The target is a DUF4402 domain-containing protein from Cyanophyceae.

Target sequence: MYKTLTAFILAAATNCPLVPLQGTYMVQLITDESSLTLYPTKINGQGCPAKGGGKVIIQSDGLMIPIQVNTYGPTNFDFGGRGEFAGRVEPGNEPMQWVGTSSHPHFAVEYTGTVRRGQLSGQFVALSSGGKVKCNGKLMGFKVGK

Starting binder: SRRERRLARLGWLYIRQAAEVSRRRGVPFGIAYARARRAFFALLRRLGISERRTRRIWRAGLMLYLRYDS

Predicted structure:
């Protein structure tokens, strides 16, 4: 029984992936409280953004294509930024590594993280205040569609 | 590698230039940063460096920027 169960689990994981990489993901970004304490959010873009979010399509080859959902200012930002996004999931074993960058009128943002079974996770660094302020935060995402 | 470390320092200078352009010309920083990144990637592509390796080098340059300029 134990050996049979082990073989069944391995076969299912090998031959029938439960959640394919390809699909649409909802993404949420939350700036660390330590960053917001040091550099409180300001409308003029001098502080750290409080949060962000958006959607991204991940293709089977790992290319990440953001779906523009909102126009944002200095207090929060669209994950994909204002038309300048580059991101990719690196091929490999799960959890797969992903990296990305996006630009915003007030921020440049760099991402690193993992994706596994339809779940994105990661960290971001946002450069604000003309590149002089470093803001740290976390990214979470989950697959919502094909 | 020693070449990648030199190129990371160059990437660092690209980020510094983006900040300077933004400050001097009033270009939004995120826009200047993206332009600098594109130019750096184009340069390294001309040098025959893969995009994956360029991303690694760029991130190393960003780490230098965060350490010394922020």
């Amino acid at each position: 029984m134990y050996k049979t169960l082990t073989a069944f689990i391995l076969a299912a994981a090998t031959n029938c992936p439960l959640v394919p990489l390809q699909g649409t993901y909802m993404v949420q970004l939350i700036t660390d409280e330590s960053s917001l304490t040091l550099y409180p959010t300001k409308i003029n873009g001098q502080g750290c953004p409080a949060k962000g979010g958006g959607k991204v399509i991940i293709q089977s080859d790992g290319l990440m294509i953001p779906i523009q959902v909102n126009t944002y200012g200095p207090t929060n930002f669209d994950f994909g930024g204002r038309g300048e996004f580059a991101g990719r999931v690196e091929p490999g074993n799960e959890p797969m590594q992903w990296v990305g960058t996006s630009s915003h009128p007030h921020f440049a943002v760099e991402y690193t993280g993992t994706v596994r079974r339809g779940q994105l996770s990661g960290q971001f660094v946002a450069l604000s205040s003309g590149g002089k302020v470093k803001c740290n935060g976390k990214l979470m995402g989950f697959k919502v569609g094909k | 590698s020693r070449r990648e470390r030199r190129l990371a320092r160059l990437g660092w200078l690209y980020i510094r230039q983006a900040a300077e352009v933004s400050r001097r010309r009033g270009v939004p920083f995120g826009i200047a940063y993206a332009r600098a990144r594109r130019a750096f990637f184009a340069l390294l592509r001309r040098l025959g460096i893969s995009e994956r390796r360029t991303r690694r080098i760029w991130r190393a340059g960003l780490m230098l920027y965060l350490r010394y300029d922020s």

Nothing here is measured in a lab: the structures and the effect of every change are computed predictions.

Step 1 is F29H+R38K+R52L. In the binder's second helix, F29 rests against the target's A108, L127, G130 and G131, and R38 forms a salt bridge with target E84. R52, in the third helix, pairs with target E90. For this variant, predicted affinity falls sharply relative to the starting design. No reliable bound structure emerges. A more polar ring at 29 and the missing charge at 52 are both plausible causes, but they cannot be separated here.

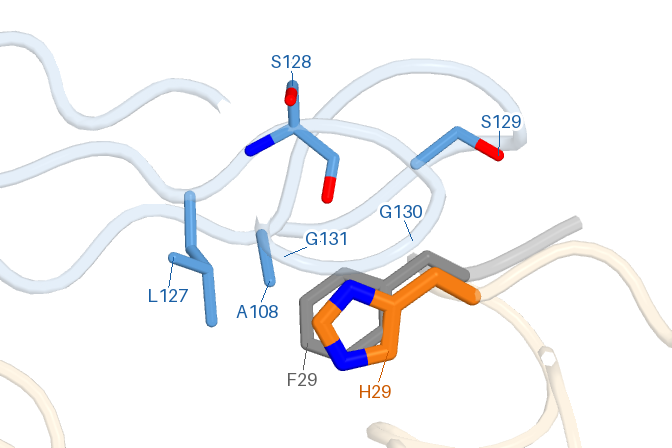
F29H near target A108, L127, G130 and G131, with the old side chain in gray, the new one in orange and target residues in blue. Only one of the repeated predictions is pictured each time, with dashes for its possible hydrogen bonds; only those that persist from model to model count as bonds in the text.

Step 2 is W12R+L66M. W12, in the first helix, has no lasting contact with the target, while L66, in the third, lies against target V125, L127 and K134. Once these mutations are introduced, the design is predicted to bind more tightly, and it becomes the running best. R12 also stays clear of the target. M66 keeps V125 and K134, and nearby, binder L62 reaches V125, Y65 reaches K134, and D69 gains a backbone hydrogen bond to K134. Flexible methionine may let this end of the helix settle in, though W12R could contribute indirectly.

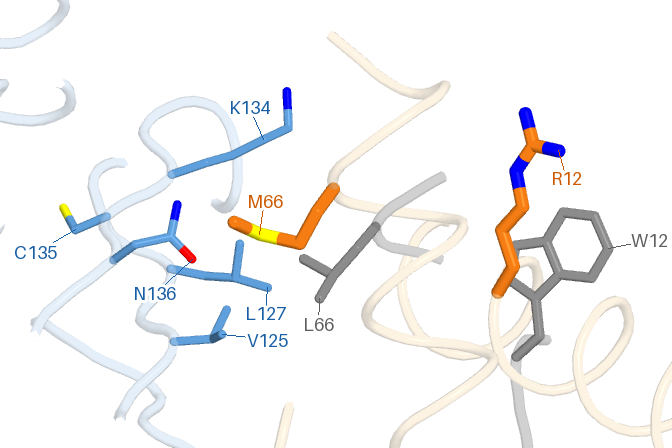
L66M from the W12R+L66M variant, with target V125, L127 and K134.

Step 3 is A34E+S70Q. Binder A34 only grazes target S103, and the C-terminal S70 is at the fringe of target K132 and K134. This variant is expected to bind far more weakly than the running best. Its placement on the target is uncertain, and the faint original contacts do not explain so large a loss.

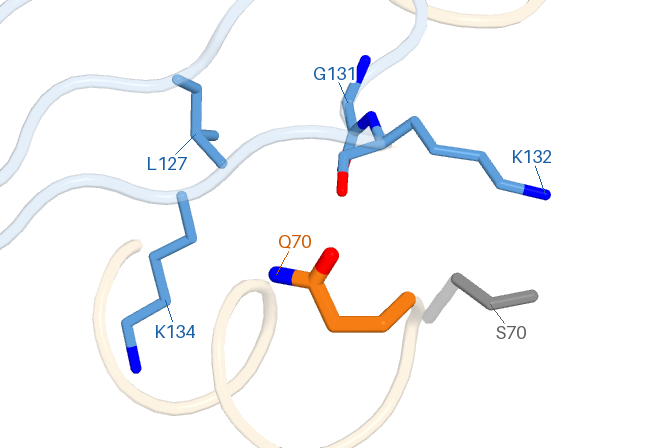
S70Q beside target L127, G131, K132 and K134.

Step 4 is L62N. This third-helix leucine sits on the target's strands, against E110, V125 and L127. For L62N, computed affinity drops steeply, and no dependable complex is found. As this is a lone mutation, the loss belongs to position 62. Asparagine probably fails to cover the nonpolar V125 and L127, and burying its amide without hydrogen-bond partners would be costly.

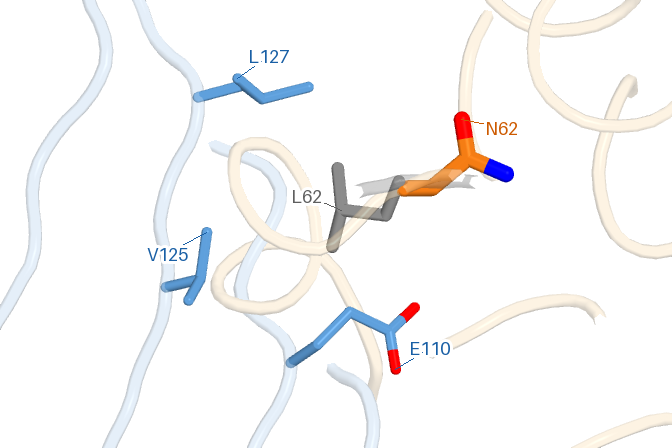
L62N laid onto the earlier design's pose, with target E110, V125 and L127.

Step 5 is F29Y+R52Y+D69F. Binder F29 covers target A108, L127, G130 and G131, R52 pairs with target E90, and D69 has its backbone hydrogen bond to target K134. With all three introduced, the design becomes a much weaker binder in the prediction, without a trustworthy bound arrangement. The added hydroxyl may not fit at 29, and two charges near oppositely charged target residues disappear. Any of these could be responsible.

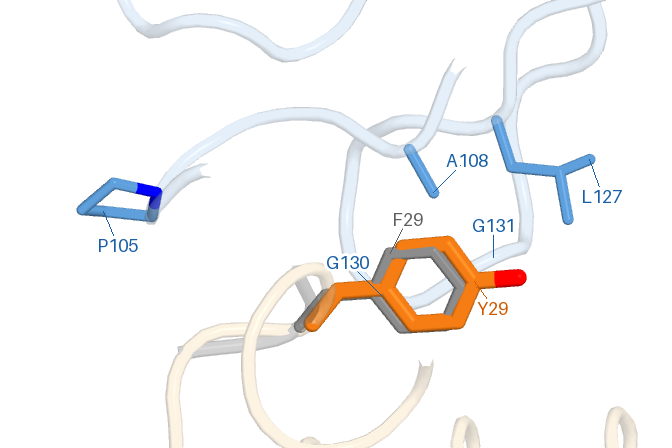
F29Y superimposed on the earlier design's pose, with target P105, A108, L127, G130 and G131.

Step 6 is R23F+Y33Q+R52F. Binder R23, in the first helix, hydrogen-bonds to the backbone of target G130. Y33, in the second, lies on target A108, E110 and L127 and hydrogen-bonds to E110, while R52 bridges to E90. This variant is modelled as binding far more weakly than the running best, and its position is unresolved. Phenylalanine cannot reproduce either arginine's polar bond and glutamine lacks tyrosine's broad ring, so the damage may be shared.

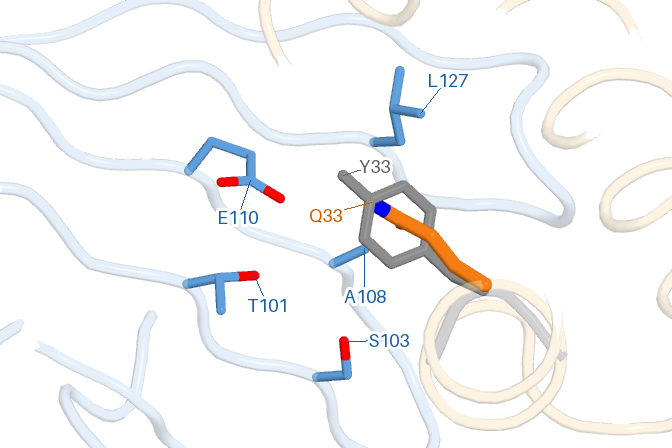
Y33Q placed on the earlier design's pose, with target A108, E110 and L127.

Step 7 is S70D. The binder's terminal serine makes only glancing contact with target K132 and K134. For S70D, predicted affinity rises, and this becomes the running best. The aspartate itself is no more engaged, but binder R23 now rests on G130 and M66 reaches L127, while the R38 bridge to target E84 goes. Attraction to the two lysines may be one way to steady the terminus, although no salt bridge appears there.

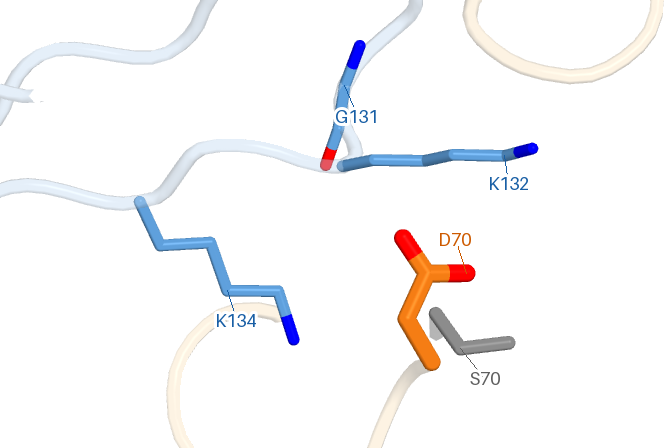
S70D with target G131, K132 and K134.

Step 8 is F29T+R55D+D69S. Binder F29 lies on target L127, G130 and G131 and shares a backbone hydrogen bond with P105. R55, in the third helix, bridges to target E90 and leans on V99, and D69 has its backbone bond to K134. Once these are introduced, the design is a weaker binder by prediction. T29 keeps P105, L127 and G130, touches S128, and hydrogen-bonds to the backbone of S129 and G130. S69 hydrogen-bonds to K134, but D55 loses E90 and hardly reaches V99. Binder M63 loses V125, and M66 loses L127 and its backbone bond to K134. The new polar bonds apparently do not repay these losses.

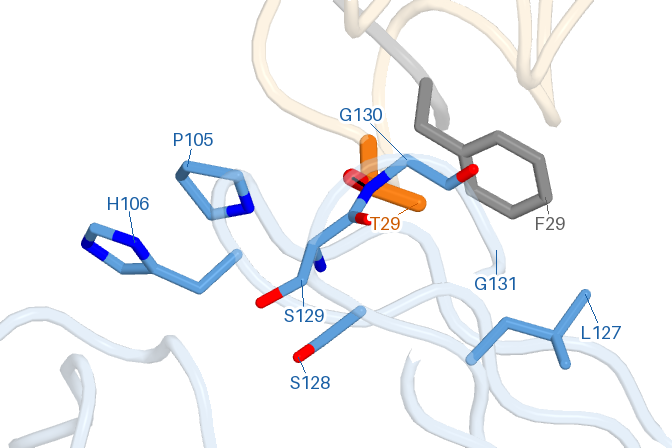
F29T with target P105, L127, S128, S129 and G130.

Step 9 is R23E+M66Y. Binder R23 touches target G130 and hydrogen-bonds to its backbone. M66 covers target V125, L127 and K134, with a backbone bond to the last. This variant is computed to bind much more weakly than the running best. E23 leaves G130 and only brushes K132. Y66 keeps V125 and K134 and gains a hydrogen bond to N136, but loses L127 and the backbone bond, and binder M63 comes off V125. The lost arginine, the bulky ring or both may be to blame.

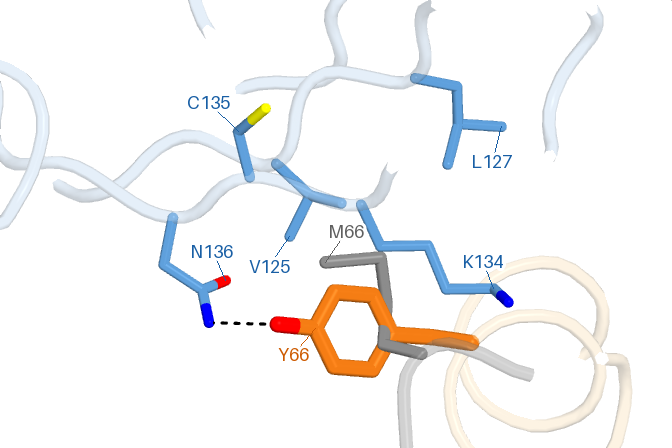
M66Y with target V125, L127, K134 and N136.

Step 10 is F29R+D70A. Binder F29 sits on target L127, G130 and G131, with its backbone bonded to P105, and D70 is loosely beside target K132 and K134. For this pair, predicted affinity falls a long way, with no credible bound structure. Arginine likely suits the phenyl ring's uncharged site poorly, but alanine also removes the charge at 70, so neither is isolated.

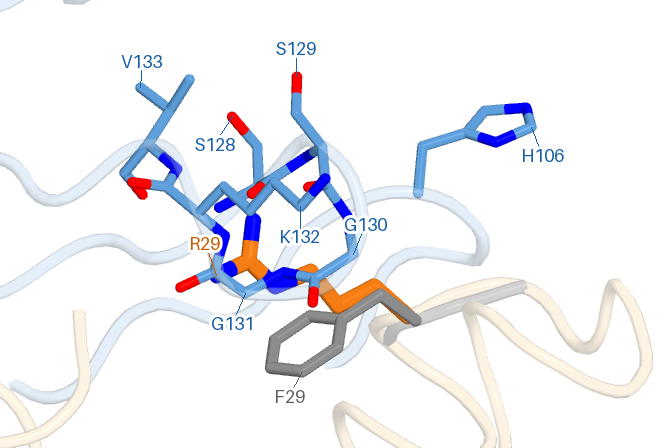
F29R laid onto the earlier design's pose, with target S128, S129, G130 and G131.

Step 11 is R55Q+D70L. Binder R55 pairs with target E90 and touches V99, while D70 skims target K132 and K134. With both introduced, the design is predicted to be neither a tighter nor a weaker binder, so the running best stays. Q55 gives up the salt bridge and most of the V99 contact, whereas L70 lies against both lysines. Binder R38 regains E84, but R23 loses G130 and Y33 loses L127. Gains and losses may cancel, with leucine using the lysines' hydrocarbon stems in place of their charge.

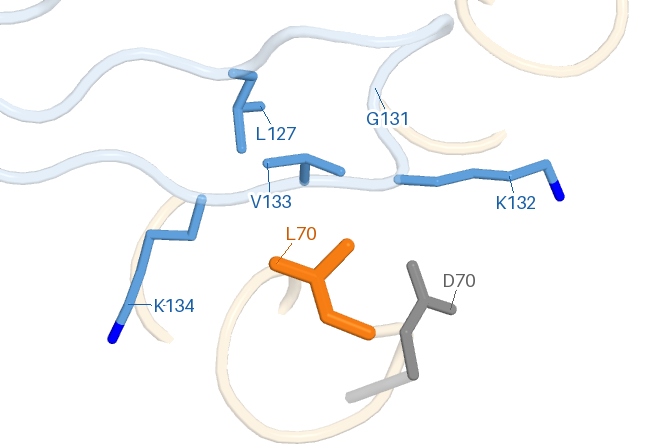
D70L with target G131, K132 and K134.

Step 12 is R67K. R67 is in the binder's third helix and has no persistent contact with the target. This variant is expected to bind about as strongly as the running best, and it is not kept. K67 makes no steady contact either, so swapping one positive side chain for another probably changes little.

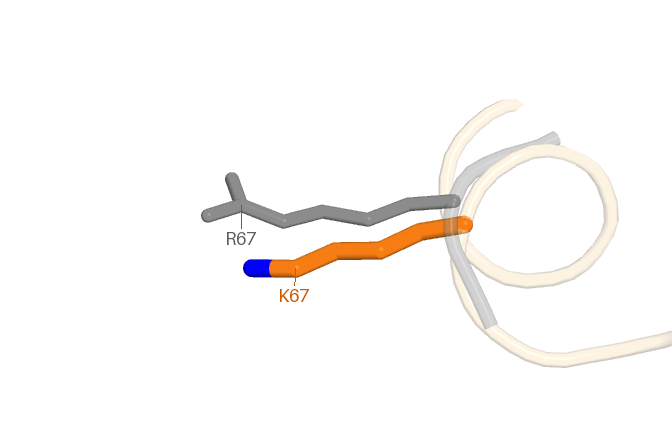
R67K, with no target residue close enough to be drawn.

Step 13 is A34G+L62P. Binder A34 just reaches target S103, and L62 rests on target E110 and V125. For this variant, modelled affinity falls heavily, and the complex is poorly defined. Glycine and proline both tend to destabilize helices, and proline also removes the leucine side chain. That fits the sensitivity seen with L62N, though A34G may add to the loss.

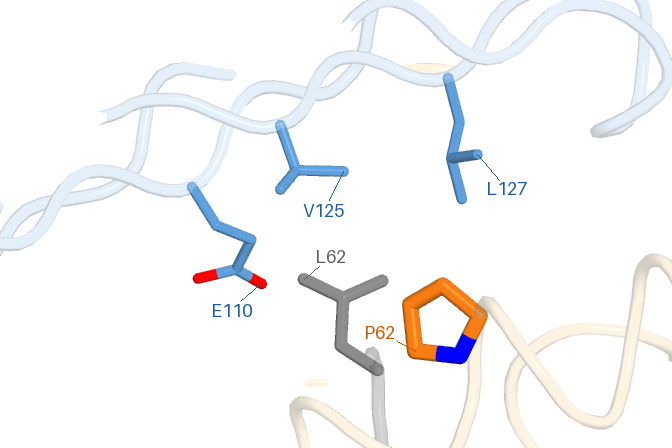
L62P with target E110, V125 and L127.

Step 14 is Q17A+E20R+R45S. Q17 and E20 are in the binder's first helix and R45 is in its second, and none has a steady contact with the target. Once these are introduced, the design becomes a tighter binder in the prediction and takes over as the running best. The new residues also stay off the target, so contacts do not explain the gain. An effect on the binder's own fold or charge distribution is possible.

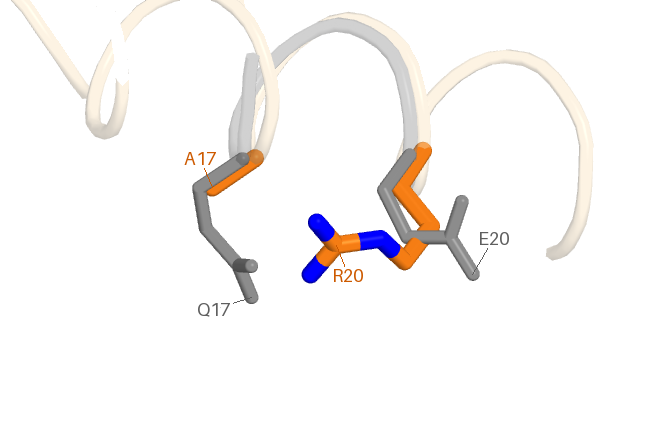
Q17A and E20R, with no target residue near enough to be shown.

Step 15 is F29S. Binder F29 still lies against target L127, G130 and G131, with its backbone bonded to P105. This variant is predicted to bind far more weakly than the running best. S29 has only a hydrogen bond to the G130 backbone. Binder G30 loses its backbone bond to P105, and L62 and M66 both leave L127, although Y65 picks up K134. The mutation stands alone, and it suggests that the ring both fills its own site and holds other parts of the interface in place.

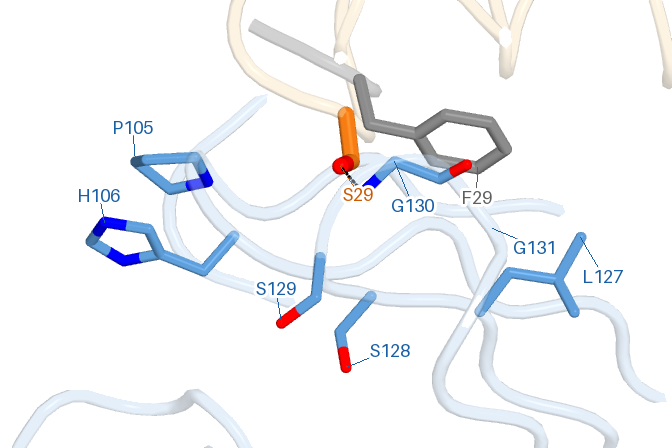
F29S with target P105, L127, G130 and G131.

Step 16 is D70Q. Binder D70 is only marginally in contact with target K134. For D70Q, computed affinity falls sharply. Q70 actually makes more contact, touching K132 and hydrogen-bonding to the G131 backbone, and binder R38 regains E84. However, binder F29 and G30 lose their backbone bonds to P105, and M66 loses its bond to K134. Since leucine was tolerated alongside R55Q, lost charge may not be the whole reason. Glutamine's new contacts may pull the binder out of register.

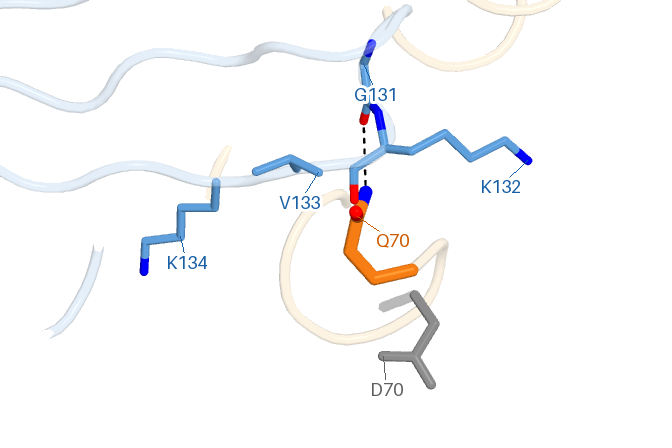
D70Q with target G131, K132 and K134.

Step 17 is R55E+D70S. Binder R55 bridges to target E90 and touches V99, but also sits near the like-charged R88. D70 is at the edge of target K134. With these introduced, the design is expected to be a much weaker binder. E55 forms a salt bridge with R88 in place of the E90 and V99 contacts, and S70 remains peripheral. Binder R38 reaches E84 and R59 reaches V99, but R23 loses G130 and F29 loses its P105 bond. The new charge pair may shift the binder, and reverting 70 undoes an earlier gain, so the cause is ambiguous.

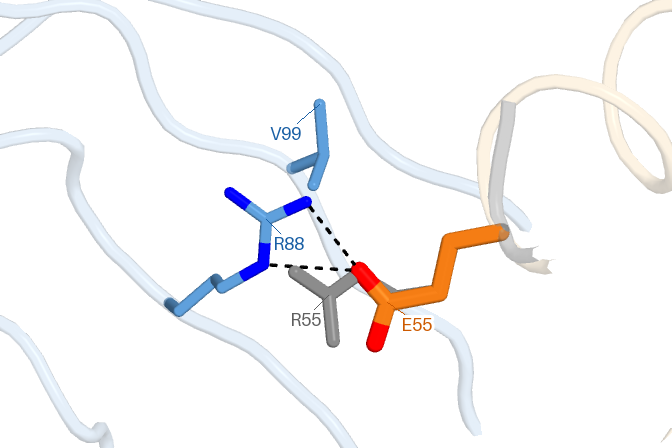
R55E with target R88 and V99, with the old binder laid onto the new pose.

The best design overall is the one from step 14, which carries W12R+Q17A+E20R+R45S+L66M+S70D. It has a confidently modelled interface and is predicted to bind far better than the start.

Final binder: SRRERRLARLGRLYIRAAARVSRRRGVPFGIAYARARRAFFALLSRLGISERRTRRIWRAGLMLYMRYDD

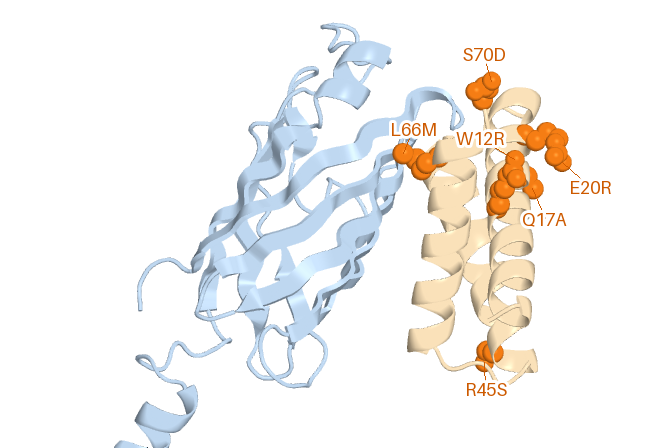
The whole final complex, with the target in pale blue, the binder in pale orange and side chains that differ from the start as orange spheres.

The predictions favor a binder that covers the target's V125, L127 and the G130–G131 loop with nonpolar side chains. The clearest evidence is for phenylalanine at binder position 29 and leucine at 62, where single polar replacements bring large predicted losses. Y33, M63, Y65 and M66 complete this patch, although methionine's benefit at 66 is seen only together with W12R.

Around that core, the favored design holds the target's backbone through hydrogen bonds from binder F29 and G30 to P105, R23 to G130, and Y65 to G131. Binder M66 and D69 make backbone bonds with K134. Target E110 receives hydrogen bonds from binder Y33 and W58 and a salt bridge from R37. Binder R52 and R55 pair with target E90, and E51 with R88. Every variant that replaces R52 fares badly, though always with other mutations, while R55 can give way to glutamine when accompanied by D70L. At position 70, beside the target's lysines, aspartate is favored over serine and glutamine.

The predictions argue against small or polar residues at 29 and 62 and, less directly, against helix breakers at the interface and acids at 23 or 55. They also discourage accepting a new hydrogen bond or salt bridge at the cost of the L127 packing or the backbone bonds to P105 and K134.